Q: The target is epoxyqueuosine reductase from Chloroflexota, possibly just one domain of it: MKRAKRGGYLRNVAVALGNSGEPAAVRVLQGALESDPEPLVRGHSAWALGKLGTAESRRALDSALYKEKDPQVLAEIQSAFKIR

The starting binder is a nanobody, numbered sequentially along its chain: EVQLLESGGGLVQPGGSLRLSCAASGRTDSIKIMGWFRQAPGKGREFVATINYLVDSTYYGDSVKGRFTISRDNSKNTAYLQMNSLRAEDTAVYYCAAIVQITGPLIEAESYDYWGQGTQVTVSS

The two are predicted to dock like this:
Amino acid sequence: MKRAKRGGYLRNVAVALGNSGEPAAVRVLQGALESDPEPLVRGHSAWALGKLGTAESRRALDSALYKEKDPQVLAEIQSAFKIR
Amino acid sequence: EVQLLESGGGLVQPGGSLRLSCAASGRTDSIKIMGWFRQAPGKGREFVATINYLVDSTYYGDSVKGRFTISRDNSKNTAYLQMNSLRAEDTAVYYCAAIVQITGPLIEAESYDYWGQGTQVTVSS
């Protein structure tokens, strides 16, 4: 499997977690948002956190603003604050 | 089109307190983030604290965490930095800064487009 397909696979996992509504999903998505090397994965993790819409997920989104450098991920984080 | 004006700096003994104010004018409803940075002589600007207006959250640099508190008064378009337990190492010019469009990390001065003129804080026995 090529490295480009890892990003697609992990993006699909992030979307599934966001759609699941599971309370434990925030920790998994926060980890991906904070540390995954691929901007697509970080961006979809931000979208999924916004979909979950909990206070904890909003804190994870806010924390990411301090270190994130990728403009597309930053835009996705800002959009996620508005999903609710 | 956003103007920022700091006040409240001065001379204080170690262990003392000061409160800095940052009054915003102009298109203040566009401000998303207000932050404080400081610059000691011969050094670059160091991140001190932010308040994120989108979610009413705060974030602090490690060197000031637990001693400084950032807050705001929306009715006056003013952010405050309460500085307690001051040390000689806190001596610097303190700048407030604002973001209307987030395009970079909030801990980096380059992410902030609007800056005040600075206010001097001197901690000396």
């Amino acid at each position: 499997m090529k490295r480009a397909k890892r990003g697609g696979y992990l993006r699909n996992v992030a979307v599934a977690l966001g759609n699941s509504g599971e309370p434990a999903a925030v920790r998994v998505l926060q980890g991906a948002l904070e540390s995954d090397p691929e901007p697509l994965v970080r961006g979809h993790s931000a979208w999924a956190l916004g979909k979950l819409g909990t206070a904890e997920s909003r804190r994870a989104l806010d924390s990411a603003l301090y270190k994130e450098k990728d403009p597309q991920v930053l835009a996705e984080i800002q959009s996620a604050f508005k999903i609710r | 089109e956003v103007q920022l004006l700091e006040s409240g700096g001065g001379l204080v003994q170690p262990g003392g307190s000061l409160r800095l104010s940052c009054a915003a004018s102009g298109r203040t409803d566009s401000i998303k983030i207000m932050g404080w940075f400081r610059q000691a002589p011969g050094k670059g600007r160091e991140f001190v604290a932010t308040i994120n207006y989108l979610v009413d959250s705060t974030y602090y640099g490690d060197s000031v965490k637990g001693r400084f508190t950032i807050s705001r008064d929306n009715s006056k378009n003013t952010a405050y930095l309460q500085m307690n337990s001051l040390r000689a190492e806190d001596t610097a010019v303190y700048y407030c800064a604002a973001i209307v469009q987030i395009t970079g990390p909030l801990i980096e001065a380059e992410s902030y487009d609007y800056w005040g003129q600075g206010t001097q804080v001197t901690v000396s026995s």

A: Every structure and outcome here comes from computation, not from measurement.

Q: True or false: G104S, in the binder's CDR3, boosts predicted affinity.

A: False; predicted affinity goes down. The glycine grazes the target's L65, E68 and L74, while serine stays near only L74. Such faint contacts explain little, though the loop may miss glycine's flexibility. The starting design remains the template.

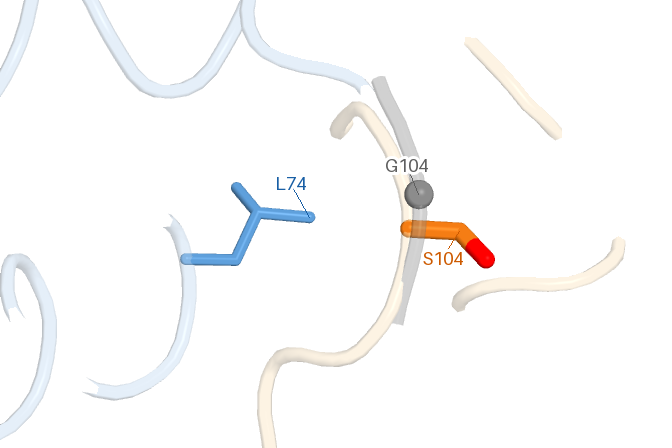
G104S beside the target's L74, with the old residue in gray, the new one in orange and the target in blue. Each close-up shows one of several predicted models, with close polar atoms joined by dashes; a bond that most other predictions lack is treated as absent in the text.

Q: Does S57R, in CDR2, make a better or a worse binder?

A: A worse one, by prediction. The serine hydrogen-bonds to the target's D62. Arginine forms a salt bridge with D62, but also lies against the target's R59, another positive charge. Repulsion and extra bulk may outweigh the new attraction.

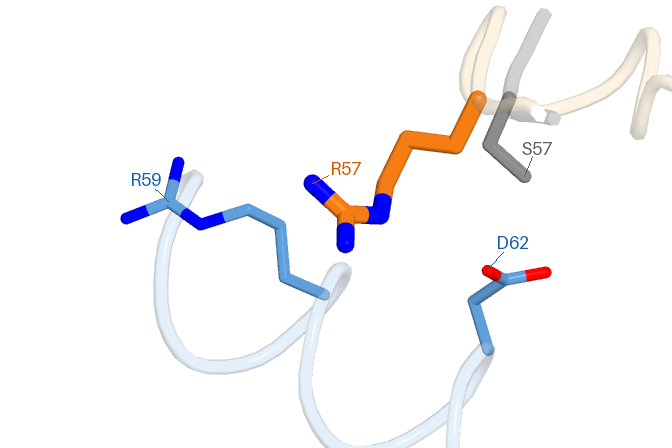
S57R with the target's R59 and D62.

Q: Does L106I, in CDR3, cost us anything in binding?

A: Yes, a great deal of predicted binding is lost. The leucine rests against the target's L65 and Y66, and its backbone hydrogen-bonds to that of L65. The isoleucine variant cannot be placed reliably on the target, so its contacts are unknown. Branching next to the backbone may suit this spot poorly.

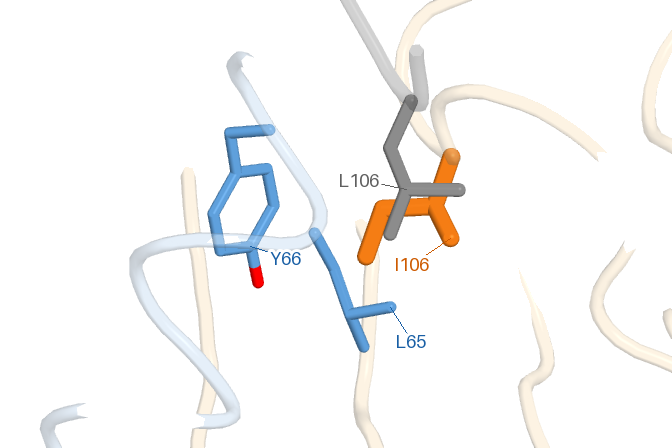
L106I with the target's L65 and Y66.

Q: Does L106Y weaken or strengthen the binder's grip?

A: It weakens the modelled grip. Tyrosine still meets the target's L65 and Y66 and adds a hydrogen bond to D62, but the backbone bond shifts from L65 to Y66. Elsewhere the binder's F47 and Y59 gain contacts, while its T50 loses the target's Y66 and its I102 stops packing against Q78. The larger ring seems to rearrange the interface rather than fit into it.

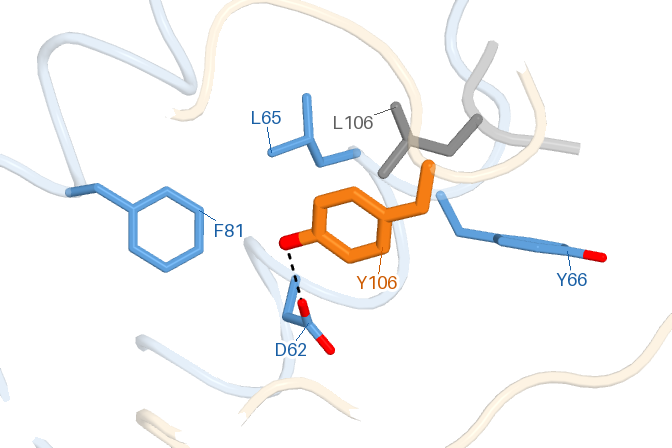
L106Y with the target's D62, L65, Y66 and F81.

Q: Does K32D, in CDR1, represent an improvement in binding?

A: Yes, a predicted improvement. The lysine only brushes the target's Q78, whereas aspartate hydrogen-bonds to Q78 and forms a salt bridge with the target's K82. Putting a negative charge in place of a positive one near that lysine is the likely benefit.

The binder's L54 and V100 also gain backbone hydrogen bonds to the target's R58 and Q78, respectively, and its I102 reaches L74. Some contacts with the target's Y66 and K67 drop away. The K32D design becomes the template.

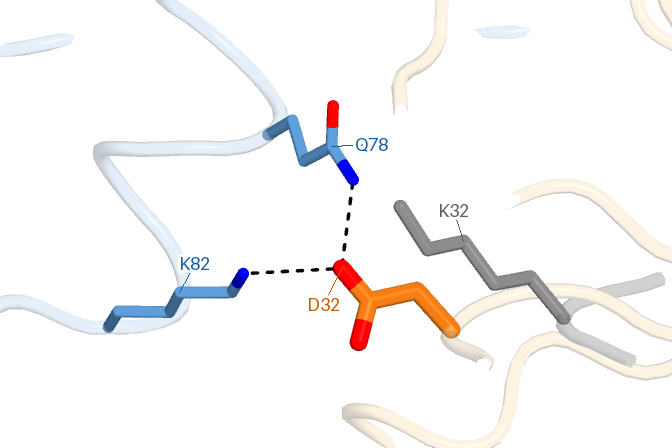
K32D with the target's Q78 and K82.

Q: Could P105M, in CDR3, cost the binder some of its grip?

A: No, the predicted grip stays about as before. Proline and methionine both lean on K69 in a target loop, and the longer side chain finds no new partner. The template keeps its proline.

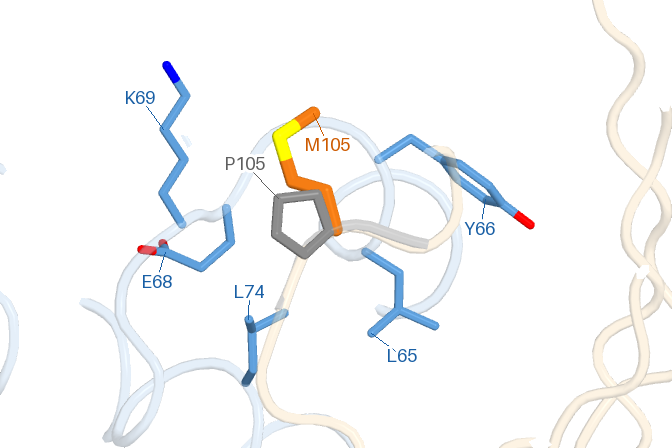
P105M with the target's L65, Y66, E68, K69 and L74.

Q: True or false: L106M raises affinity for the target.

A: False; computed affinity falls sharply. Methionine lies against the target's L65 and Y66 just as leucine does, so the contacts do not explain the drop. Its unbranched, more flexible chain may fill the space less snugly.

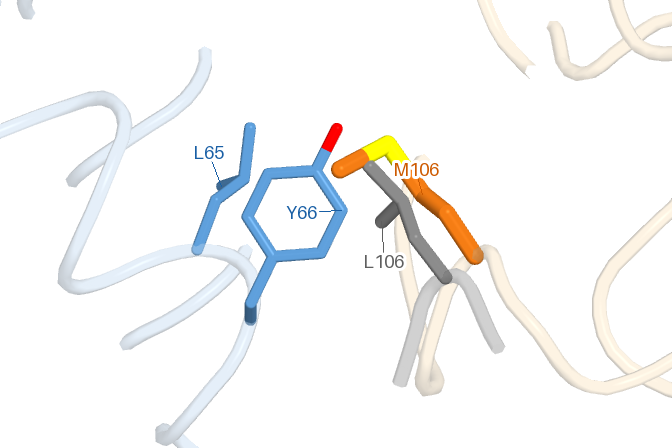
L106M with the target's L65 and Y66.

Q: Is the binder better or worse with D32N?

A: Worse, in the predictions. Asparagine is nearly the same shape as aspartate but neutral. The salt bridge to the target's K82 and the hydrogen bond to Q78 both disappear, leaving only a glancing touch on Q78. This suggests that the negative charge itself matters, beyond simply removing the original lysine.

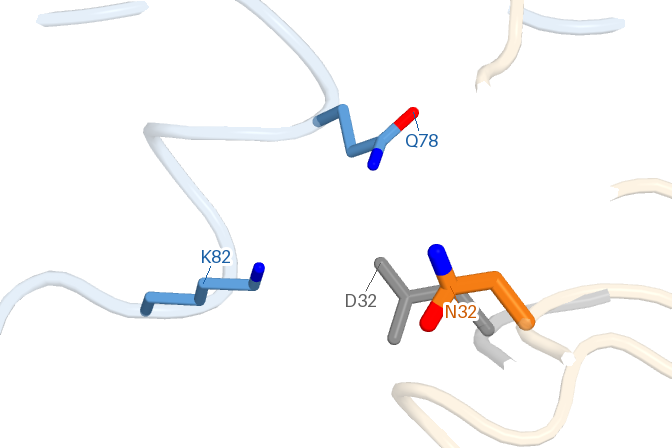
D32N with the target's Q78 and K82.

Q: Is there any cost to binding from T50S, in CDR2?

A: No cost; predicted binding holds. Threonine sits against the target's Y66, while serine, a methyl group smaller, hydrogen-bonds to it instead. The exchange looks roughly even, and the template keeps threonine.

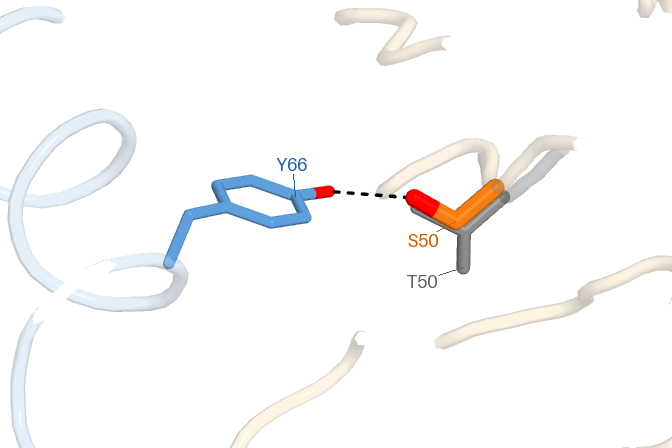
T50S with the target's Y66.

Q: Does V100I, in CDR3, strengthen the grip or weaken it?

A: Neither; the modelled grip is essentially unchanged. Either residue bonds to the target's Q78 through its own backbone, so an extra side-chain carbon has little to offer. The binder's T50 trades packing for a hydrogen bond with the target's Y66. Valine stays.

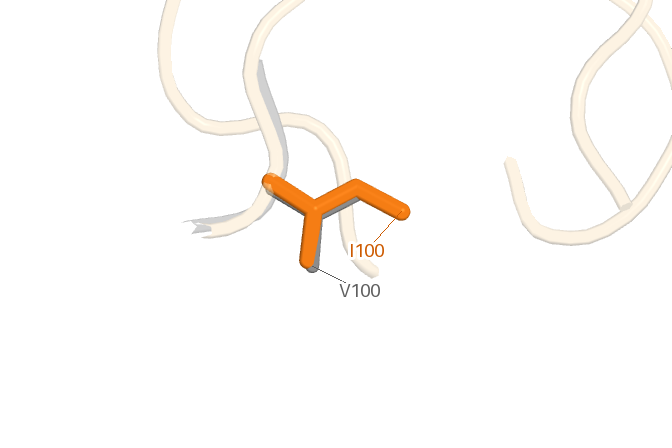
V100I, with no target residue close enough to be drawn.

Q: Is G104S an improvement on the template that now carries D32?

A: Yes, binding is predicted to improve. Glycine and serine alike just skim the target's L74, but the neighboring binder residue P105 now settles against the target's Y66. Serine may steady the loop in a shape that suits this template, though the contacts leave the cause uncertain. The same change hurt the starting design, so an outcome can depend on the rest of the sequence. The template now carries K32D+G104S.

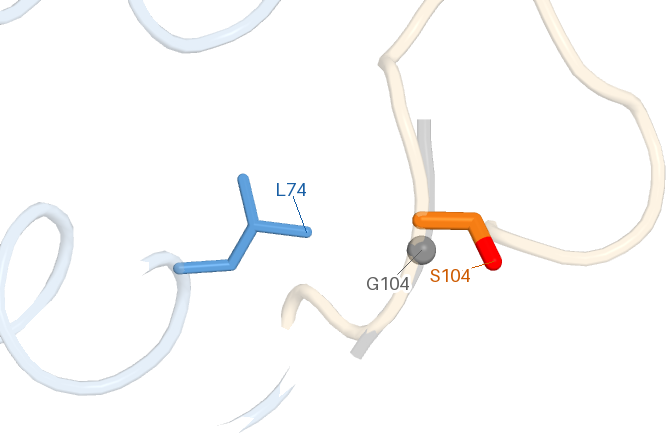
G104S with the target's L74.

Q: Could I102E, in CDR3, loosen the binder's hold?

A: Yes, the predicted hold loosens greatly. Isoleucine nestles among the target's L65, L74 and Q78, with a backbone hydrogen bond to Q78. The glutamate variant has no dependable binding position. A charge pressed against two leucines would give up water without finding a partner, which is the probable penalty.

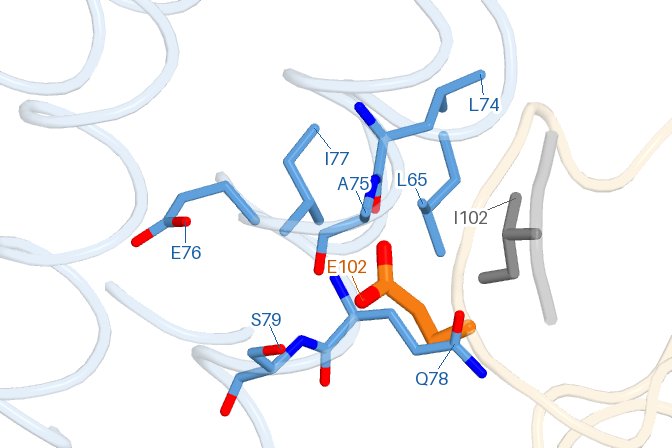
I102E laid onto the earlier design's pose, with the target's L65 and L74 through S79.

Q: True or false: L54I, in CDR2, boosts affinity.

A: False; expected affinity goes down. Leucine touches the target's F81 and K82, and its backbone hydrogen-bonds to the target's R58. Isoleucine retains only F81. The two have the same atoms, so the position of the branch apparently governs both the reach to K82 and the set of the backbone.

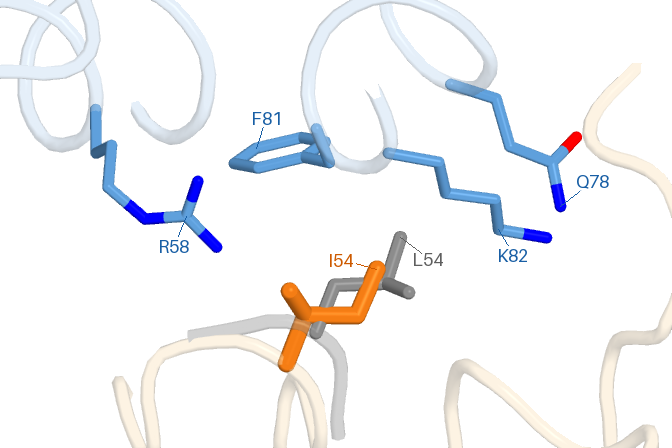
L54I with the target's R58, Q78, F81 and K82.

Q: Does D32F turn this into a better or a worse binder?

A: A worse binder, as modelled. Phenylalanine lies against the target's L65, Q78 and F81, but gives up aspartate's hydrogen bond to Q78 and salt bridge with K82. Although the binder's Q101 picks up a bond to Q78, its L54 and L106 lose their backbone bonds and its T50 leaves the target's Y66. The added hydrophobic contact does not seem to repay those losses.

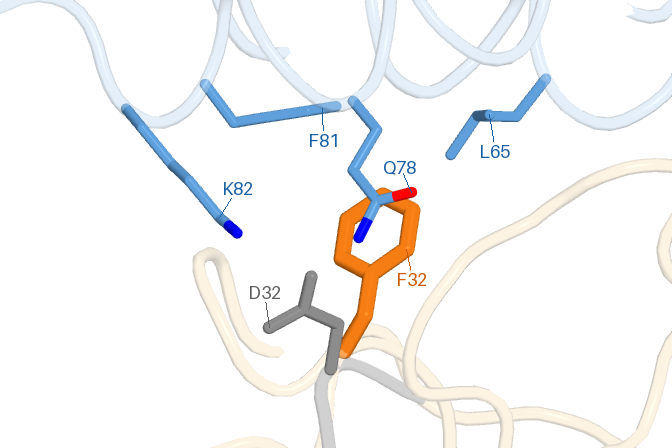
D32F with the target's L65, Q78, F81 and K82.

Q: Does S57N cost us any binding?

A: Yes, predicted binding is lost. Asparagine preserves the hydrogen bond to the target's D62 and also presses against that residue, so no missing contact accounts for the result. Arginine fares worse than serine here too, which hints that the position wants a small side chain.

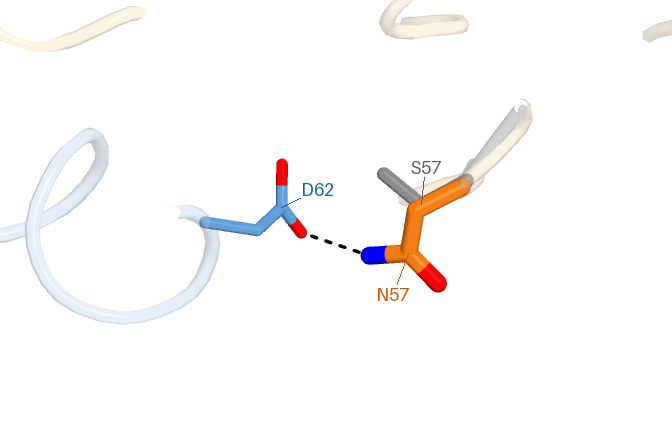
S57N with the target's D62.

Q: Does Q101E, in CDR3, weaken or strengthen the grip?

A: Neither; the computed grip is much the same. Glutamine and glutamate both make only marginal contact with the target's Q78. Unlike the aspartate at binder position 32, this negative charge finds no salt-bridge partner. The template keeps glutamine.

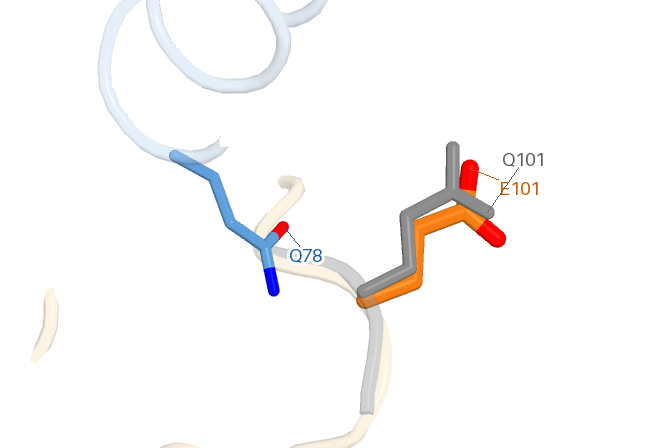
Q101E with the target's Q78.

Q: Does L106I represent an improvement on the K32D+G104S template?

A: No, a predicted regression, though milder than in the starting design. This time isoleucine can be placed, and it meets the target's L65 and Y66, but leucine's backbone hydrogen bond to L65 is gone. That fits the idea that a branch close to the backbone disturbs the loop's seating.

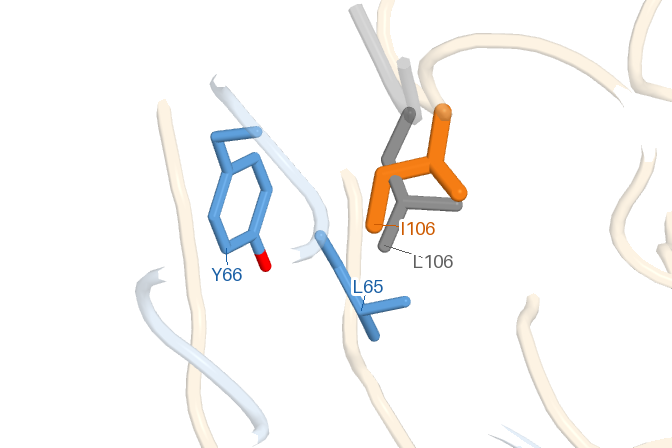
L106I with the target's L65 and Y66.

Q: Could I102V cost the binder some grip?

A: No, the predicted grip stays about level. Valine retains the contacts with the target's L74 and Q78, including the backbone bond. It no longer reaches L65, and the binder's P105 slips off the target's K69. A slightly smaller hydrophobic residue appears tolerable where glutamate is not. The template keeps isoleucine.

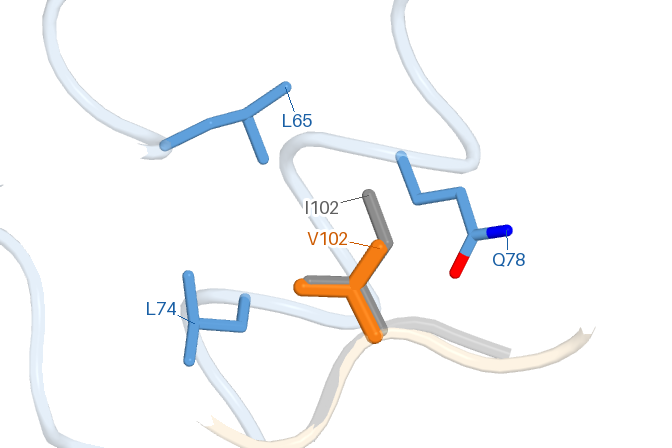
I102V with the target's L65, L74 and Q78.

Q: True or false: L106R boosts the binder's affinity.

A: False; predicted affinity drops steeply. Arginine still lies along the target's L65 and Y66, and it adds a salt bridge with D62 and hydrogen bonds to Y66 and the D62 backbone. However, the backbone bond to L65 is lost, and the binder's T50 and P105 both come away from the target's Y66. The new polar contacts seem a poor substitute for leucine's fit.

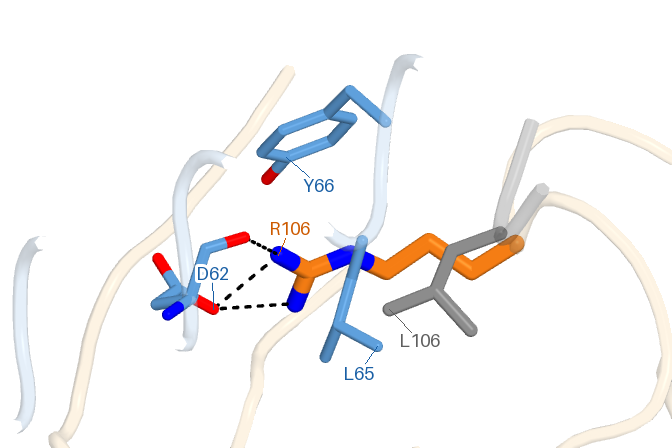
L106R with the target's D62, L65 and Y66.

Q: Which design comes out best overall?

A: The K32D+G104S template, which is predicted to bind far better than the starting design and has a confidently modelled interface: EVQLLESGGGLVQPGGSLRLSCAASGRTDSIDIMGWFRQAPGKGREFVATINYLVDSTYYGDSVKGRFTISRDNSKNTAYLQMNSLRAEDTAVYYCAAIVQITSPLIEAESYDYWGQGTQVTVSS

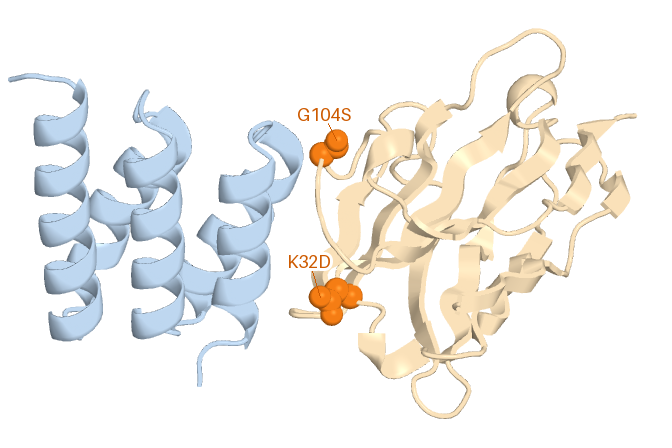
The whole final complex, with the target in pale blue, the binder in pale orange and the side chains that differ from the start as orange spheres.

Q: What does this target want from a binder?

A: The predictions favor closely fitting hydrophobic side chains on a mostly helical surface, supported by well-placed polar contacts. In CDR3, they favor leucine at 106 against the target's L65 and Y66, and isoleucine or valine at 102 against L74 and Q78. In CDR1, they favor aspartate at 32, paired with the target's K82 and Q78. Serine at 104 helps only in the design that has that aspartate.

In CDR2, they favor leucine at 54 against the target's F81 and K82, and a small serine at 57 bonding to D62. The binder's N52, V55 and Y59 complete this side of the interface, but no step varies them. Binder positions 50, 100, 101 and 105 each accept the one substitution tried, without gain.

The predictions argue against a negative charge at 102, losing the negative charge at 32, a larger residue at 57, and even similar-looking replacements for the leucines at 54 and 106. An added salt bridge or hydrogen bond is not favored when it comes at the expense of the existing fit.